Minibinder variants against purine nucleoside phosphorylase

The target is purine nucleoside phosphorylase from Bacillaceae.

Target sequence: MAFTEPFLHKEKPILITESWTSLHPRLIAGFSTKLEGESRVQKNTLNLGLHVGDSTELVLKNREKAAALLGFSGDSWVCAEQVHDHHIQKVGQRKNQDLGFTSYDHAIKGADGLYTDQEGLLLALCYADCVPLYFFAGDRNMIGAAHAGWKGSVGNIGGKMVDIWREEENISPETVFVIIGPSIGSCCYEVDDYVKSKADSVLFDKKITNPPYLEKDSGKYALDLKELNRQLLIASGVKKEHIITSSLCTSCEDNLFFSHRRDNGHTGRMMSFIGISKEDKEN

Starting binder: SVEEYQMAIDIIQAILRDYPDLDPEVRSWLKIALSHFQNKKLKEIYRQNGESDEEVWNRYADDQ

Predicted starting complex, target first:
Amino acid sequence: MAFTEPFLHKEKPILITESWTSLHPRLIAGFSTKLEGESRVQKNTLNLGLHVGDSTELVLKNREKAAALLGFSGDSWVCAEQVHDHHIQKVGQRKNQDLGFTSYDHAIKGADGLYTDQEGLLLALCYADCVPLYFFAGDRNMIGAAHAGWKGSVGNIGGKMVDIWREEENISPETVFVIIGPSIGSCCYEVDDYVKSKADSVLFDKKITNPPYLEKDSGKYALDLKELNRQLLIASGVKKEHIITSSLCTSCEDNLFFSHRRDNGHTGRMMSFIGISKEDKEN
Amino acid sequence: SVEEYQMAIDIIQAILRDYPDLDPEVRSWLKIALSHFQNKKLKEIYRQNGESDEEVWNRYADDQ
């Protein structure tokens, strides 16, 4: 089976996937790199995180650059607090309201996932290793974004999105498309027995028999968070042919991505982006 | 209950010990199930003693 990496052109500040161009003509899904920015914490990097001790002025300059490249002005951005849980919030159209573009305090509280059926909103979440999940269903032009660290993953935040769409939005899981974005790979993600045991509990609950980890030494495991999320999405009814997984490891690609694990927490943030742009109408 | 979880644990451990040539997929499933019931037992012991797995959970860092 041929595999195609959804996030190509690794020389750019924003990687916009072409994997979903056939699904909707104005659907944009992207992931930032650390290239071509003005951060001072890591010289000349594109830090997009407001809450990591970088200069707010410089982060806003970086965000304005991302906004221009994506075609979504800052007042269209909807960000989440990202508390490493599995709460998902439906969001709607808002005019002249800052929902996290200029201030972390304005992000949607308590959420690690967002979804909307409104054109002109950009769902924007921060990362430095955690798994970005992108969701699309054409039935309602529904888009979603979820932040899946290990806690969100064992809390099945991806499956929760699919379940909410099925139960509350009348969207069949077999019509849902998912991209699993650049994130820390099993090559760089060692966990202990506690984390492994939490993964086992969700694997048990979902009757998954092929665990996405390998034991390295007694009590230490190489955990594949991308594959854990993929297995959980399939268990929720997403067709495996509708799931595309990035092979990019944020820790290994140190010239391209920030990595919390690699840099011992002293790093910036990438963002995931998903939106459907409004149709331009001229008289 | 703790007793019911322990019974499940004992049964699974006996199967794993006594049937070394199990289908690898079945063996993998039994190990996952064992881990699950061990977690349930521990969580219930914490609840009975006034401690909570939530305190341990909250101390564990997540990457970003």

Nothing here is measured in a laboratory: every structure and every effect is a computed prediction.

1. The binder receives W to M at position 57, in helix 3, and Y to R at position 60, in the terminal loop. W57 rests against target W150, K151, V154 and K198; Y60 contacts target W150, Y194 and V195 and hydrogen-bonds to D192. With this pair, predicted binding stays about level. M57 keeps only target W150 and K151, while R60 forms a salt bridge with target D192, so charge pairing may offset lost packing. The start remains the working design.

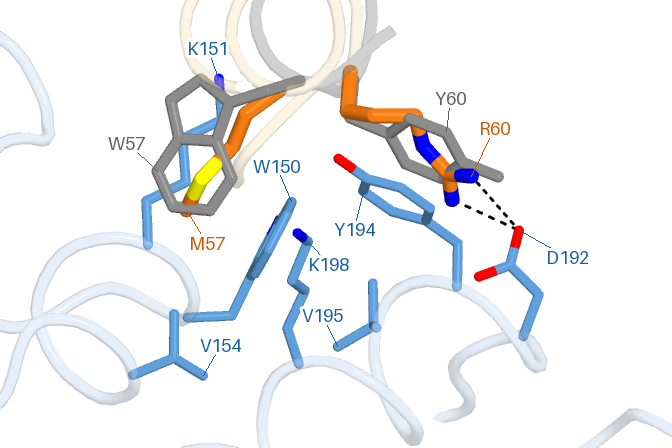
W57M and Y60R near target W150, K151 and D192, with old side chains gray, new ones orange and target residues blue. The close-ups each come from a single predicted structure, whose polar contacts are dashed; only those that persist from model to model count as bonds in the text.

2. Binder helix 2 takes E to K at position 25 and N to F at position 39. E25 hydrogen-bonds to target T209, and N39 to target S197 and S201. The modelled interaction is essentially unaffected. K25 only grazes target T209, while F39 lies against target Y194, S197 and K198, perhaps making up for lost hydrogen bonds. Neither mutation is kept.

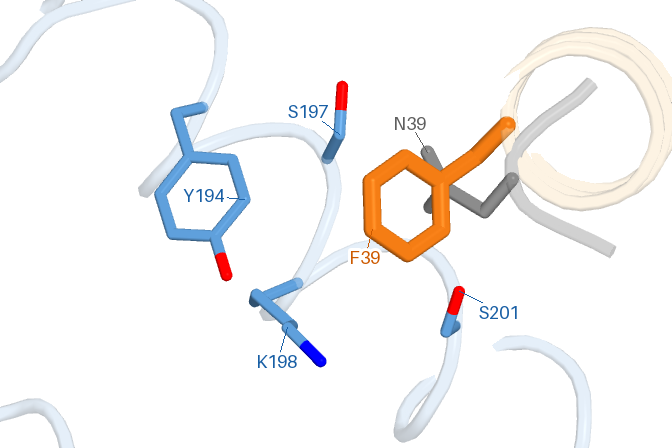
N39F beside target Y194, S197, K198 and S201.

3. The mutation is S to G at position 35, in helix 2, where the serine hydrogen-bonds to target D200. The predicted outcome is a much more stable complex. G35 merely brushes target K196, S197 and D200, but binder H36 gains a hydrogen bond to target S201, and binder N39 trades its bonds to target S197 for one to K198. Removing the side chain probably lets the helix settle more favorably. G35 enters the working design.

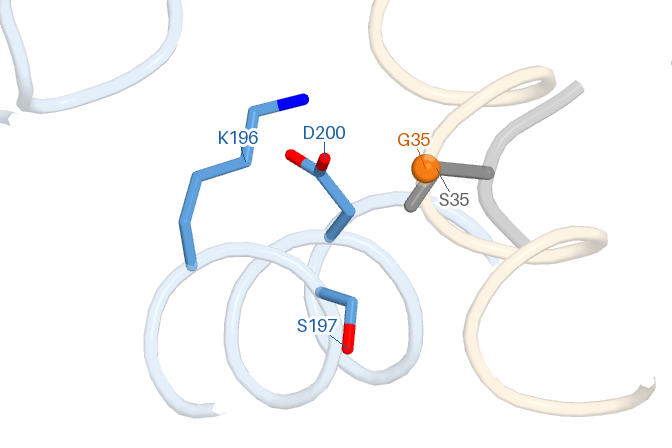
S35G beside target K196, S197 and D200.

4. This round combines S to N at position 28, in helix 2, with Y to R at position 60. S28 hydrogen-bonds to the backbone of target T209, and Y60 to target D192. The computed call is that binding is up. N28 lies against target P211, while R60 pairs its positive charge with target D192 and still contacts W150 and Y194. Either mutation could supply the gain, and both are carried forward.

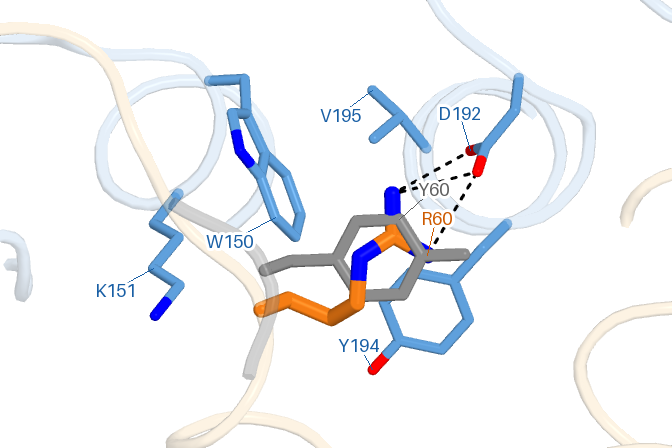
Y60R among target W150, D192 and Y194.

5. Helix 2 receives H to N at position 36 and Y to M at position 46. H36 hydrogen-bonds to target S201 and leans on F204; Y46 just reaches target Y194. Under these mutations, the interface is expected to weaken. N36 keeps the histidine's partners, and M46 has no lasting target contact. Losing either ring may matter, but the contacts do not clearly explain the decline. Both mutations are dropped.

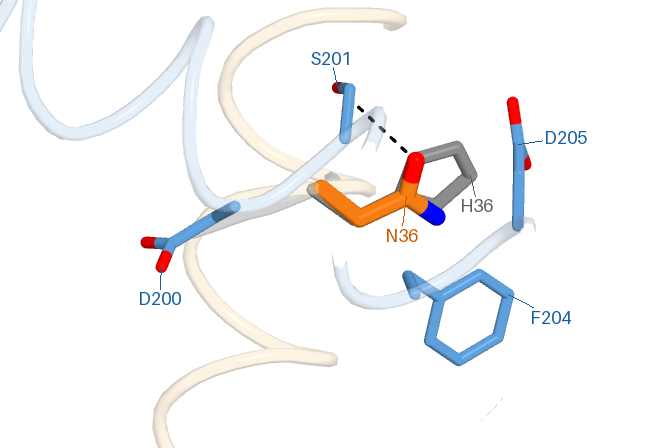
H36N near target S201 and F204.

6. The terminal loop takes R to Y at position 60 and A to P at position 61. R60 pairs with target D192, and the A61 backbone hydrogen-bonds to target W150. Predicted binding stays roughly where it was. P61 preserves that backbone bond; Y60 loses the salt bridge but still lies against target W150 and Y194. The bridge thus seems dispensable, unless proline compensates. The working design is unchanged.

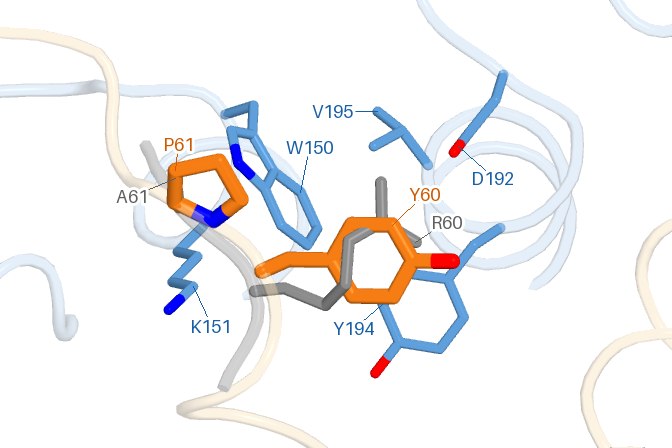
R60Y and A61P near target W150, D192 and Y194.

7. The mutation is I to Q at position 32, in helix 2, where isoleucine nestles among target D200, L203, F204, T209 and P211. The predicted interaction suffers greatly, and the binder can no longer be placed reliably. A polar amide probably suits this largely hydrophobic patch poorly. I32 stays.

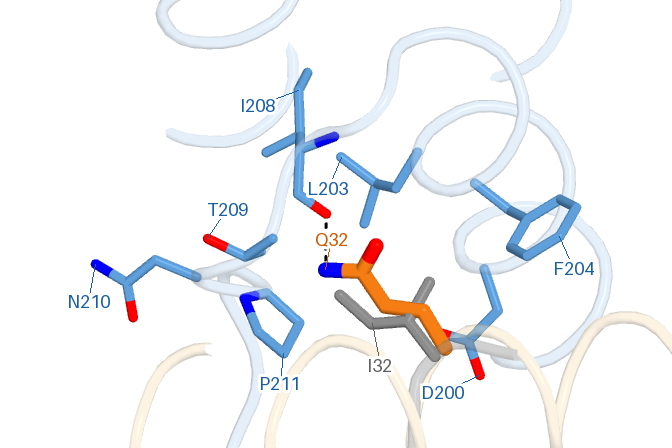
I32Q with target L203, F204, T209 and P211.

8. Next comes G to Q at position 35, where glycine skims target K196, S197 and D200. The computed outcome is a strongly destabilized complex, with no trustworthy binding arrangement. Since even serine fares much worse than glycine, the likely cause is lack of room for a side chain. G35 stays.

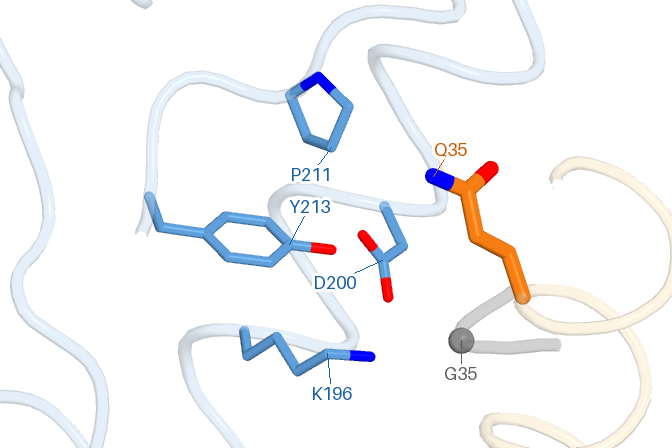
G35Q with target K196, D200, P211 and Y213.

9. This round pairs N to T at position 39 with R to I at position 60. N39 hydrogen-bonds to target K198 and S201, and R60 bridges to target D192. Here the prediction is that binding is sharply down. T39 bonds instead to the backbone of target S197, and I60 retains packing without the salt bridge. Earlier variants tolerate replacing either residue, so the combined polar losses, or the awkward fit of beta-branched side chains, may be responsible. Neither is kept.

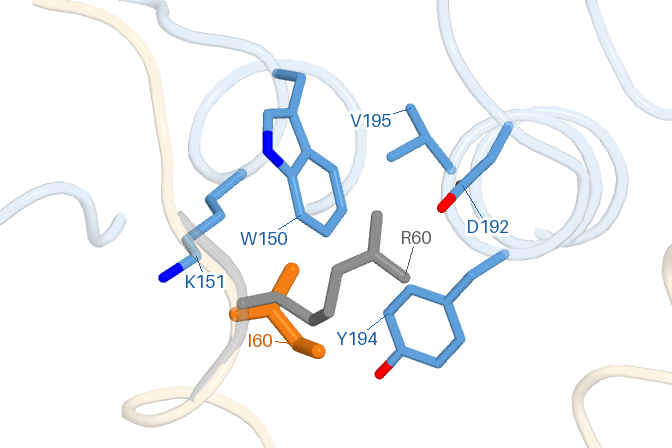
R60I among target W150, D192 and Y194.

10. The mutation is I to H at position 32, whose isoleucine sits against target L203, F204 and P211. The interface is predicted to become far weaker, and no dependable placement emerges. Like glutamine, histidine probably brings unsuitable polarity and shape to this patch. I32 is retained.

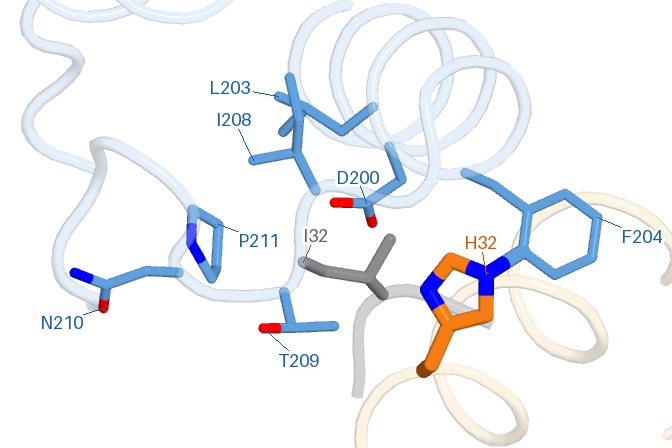
I32H with target L203, F204, T209 and P211.

11. Helix 2 takes K to W at position 31, where lysine makes only glancing contact with target K196 and D200. Modelled binding goes down steeply, although W31 presses against target K196 and Y213. The bulky ring may disturb the seating of the helix, or the positive charge near target D200 may be missed. K31 stays.

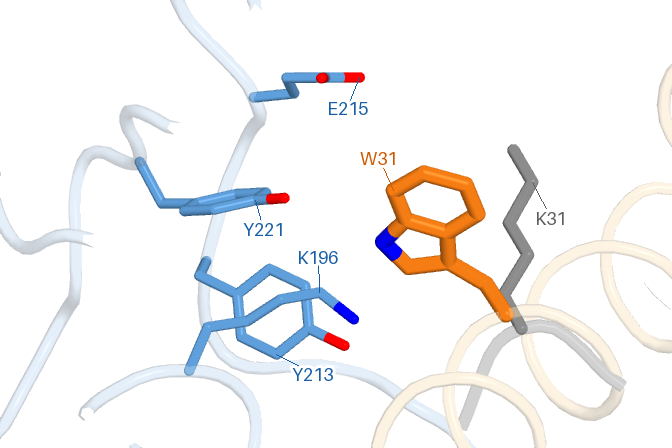
K31W near target K196, Y213, E215 and Y221.

12. The mutation is D to N at position 62, in the terminal loop. D62 touches target H84, G149 and W150 and hydrogen-bonds to the backbones of W150 and K151. The predicted interaction is little affected. N62 keeps target H84 and bonds to K151, suggesting that a neutral polar group of similar size suffices. The working design keeps D62.

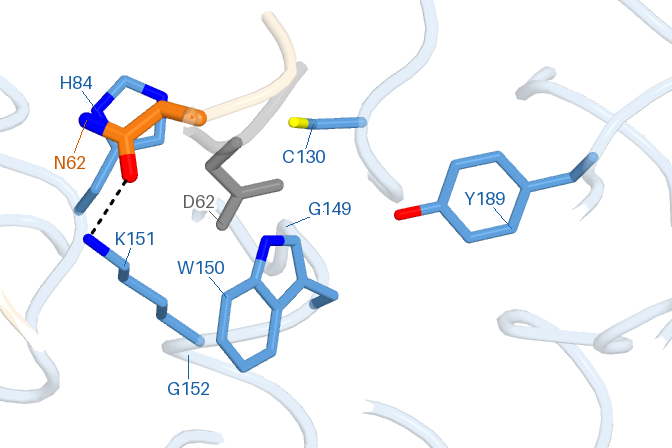
D62N among target H84, G149, W150 and K151.

13. Helix 2 receives I to V at position 32 and G to K at position 35. I32 occupies the patch around target L203 and F204, and G35 lies near target D200. The expected outcome is a severely destabilized complex, with the binder's placement uncertain. Crowding by lysine would fit the other results at position 35, but the shorter valine could also contribute. Both are discarded.

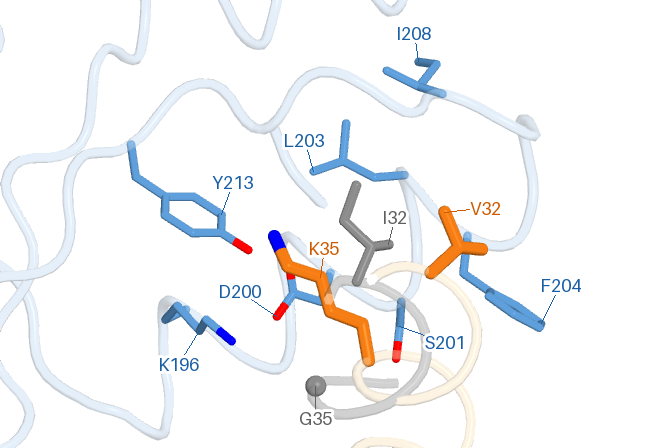
I32V and G35K laid onto the working design's pose, near target K196, D200, L203 and F204.

14. The mutation is W to M at position 57, where tryptophan contacts target W150, K151, V154 and K198. The call is that predicted binding is up. M57 gives up target V154 and gains Y194, while binder D62 leaves target W150 and forms a salt bridge with K151. Flexible methionine may fit this surface better. In round 1 it reaches neither target Y194 nor K198, so its benefit may depend on the surrounding sequence. M57 joins the working design.

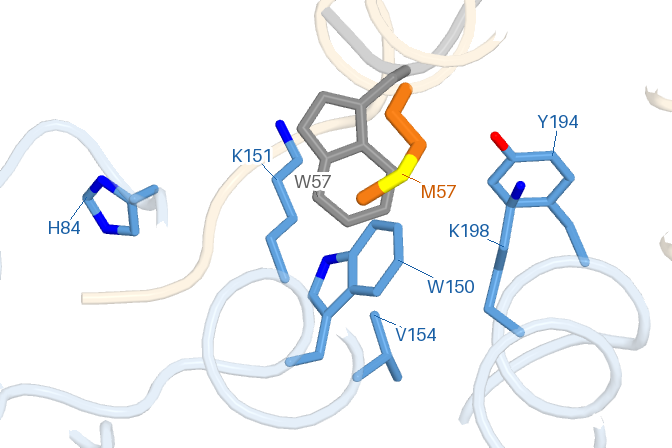
W57M among target W150, K151, V154, Y194 and K198.

15. Helix 3 takes D to L at position 53, where aspartate forms a salt bridge with target K198. Under this mutation, the modelled interface becomes much weaker. L53 finds no stable partner, binder R60 loses contact with target W150 and K151, and binder A61 loses its bond to target W150. The salt bridge plausibly positions both helix 3 and the following loop. D53 stays.

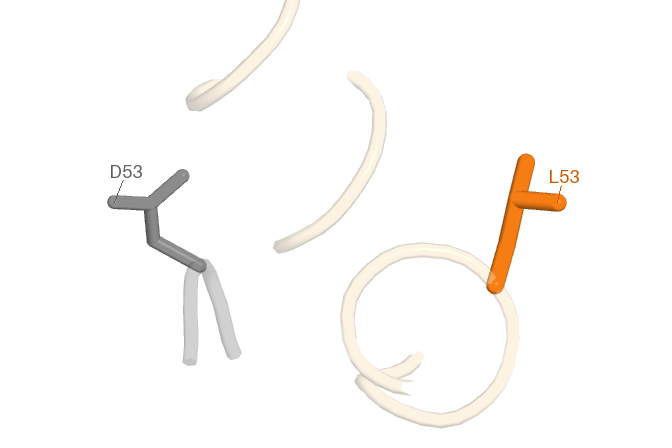
D53L, with the old binder laid onto the new pose.

The best design overall comes from round 14. It carries N28, G35, M57 and R60, and is predicted to bind far better than the start, with a confidently modelled interface.

Final binder: SVEEYQMAIDIIQAILRDYPDLDPEVRNWLKIALGHFQNKKLKEIYRQNGESDEEVMNRRADDQ

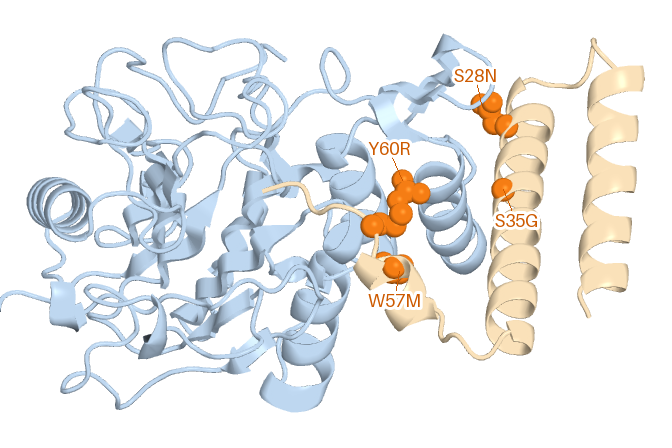
The final complex, with the target pale blue, the binder pale orange and side chains that differ from the start as orange spheres.

On binder helix 2, the predictions favor hydrophobic I32 against target L203, F204 and P211, with glycine at position 35 where the helix passes target D200. Polar H36 and N39 supply hydrogen bonds around target S201 and K198. On helix 3, they favor acidic D53 opposite target K198 and flexible, nonpolar M57 against target W150 and Y194. Binder N28 and R60 are favored as a pair, while position 62 accepts either an acid or its amide. The predictions argue against polar residues at binder position 32, a side chain at 35, tryptophan at 31 and loss of the negative charge at 53.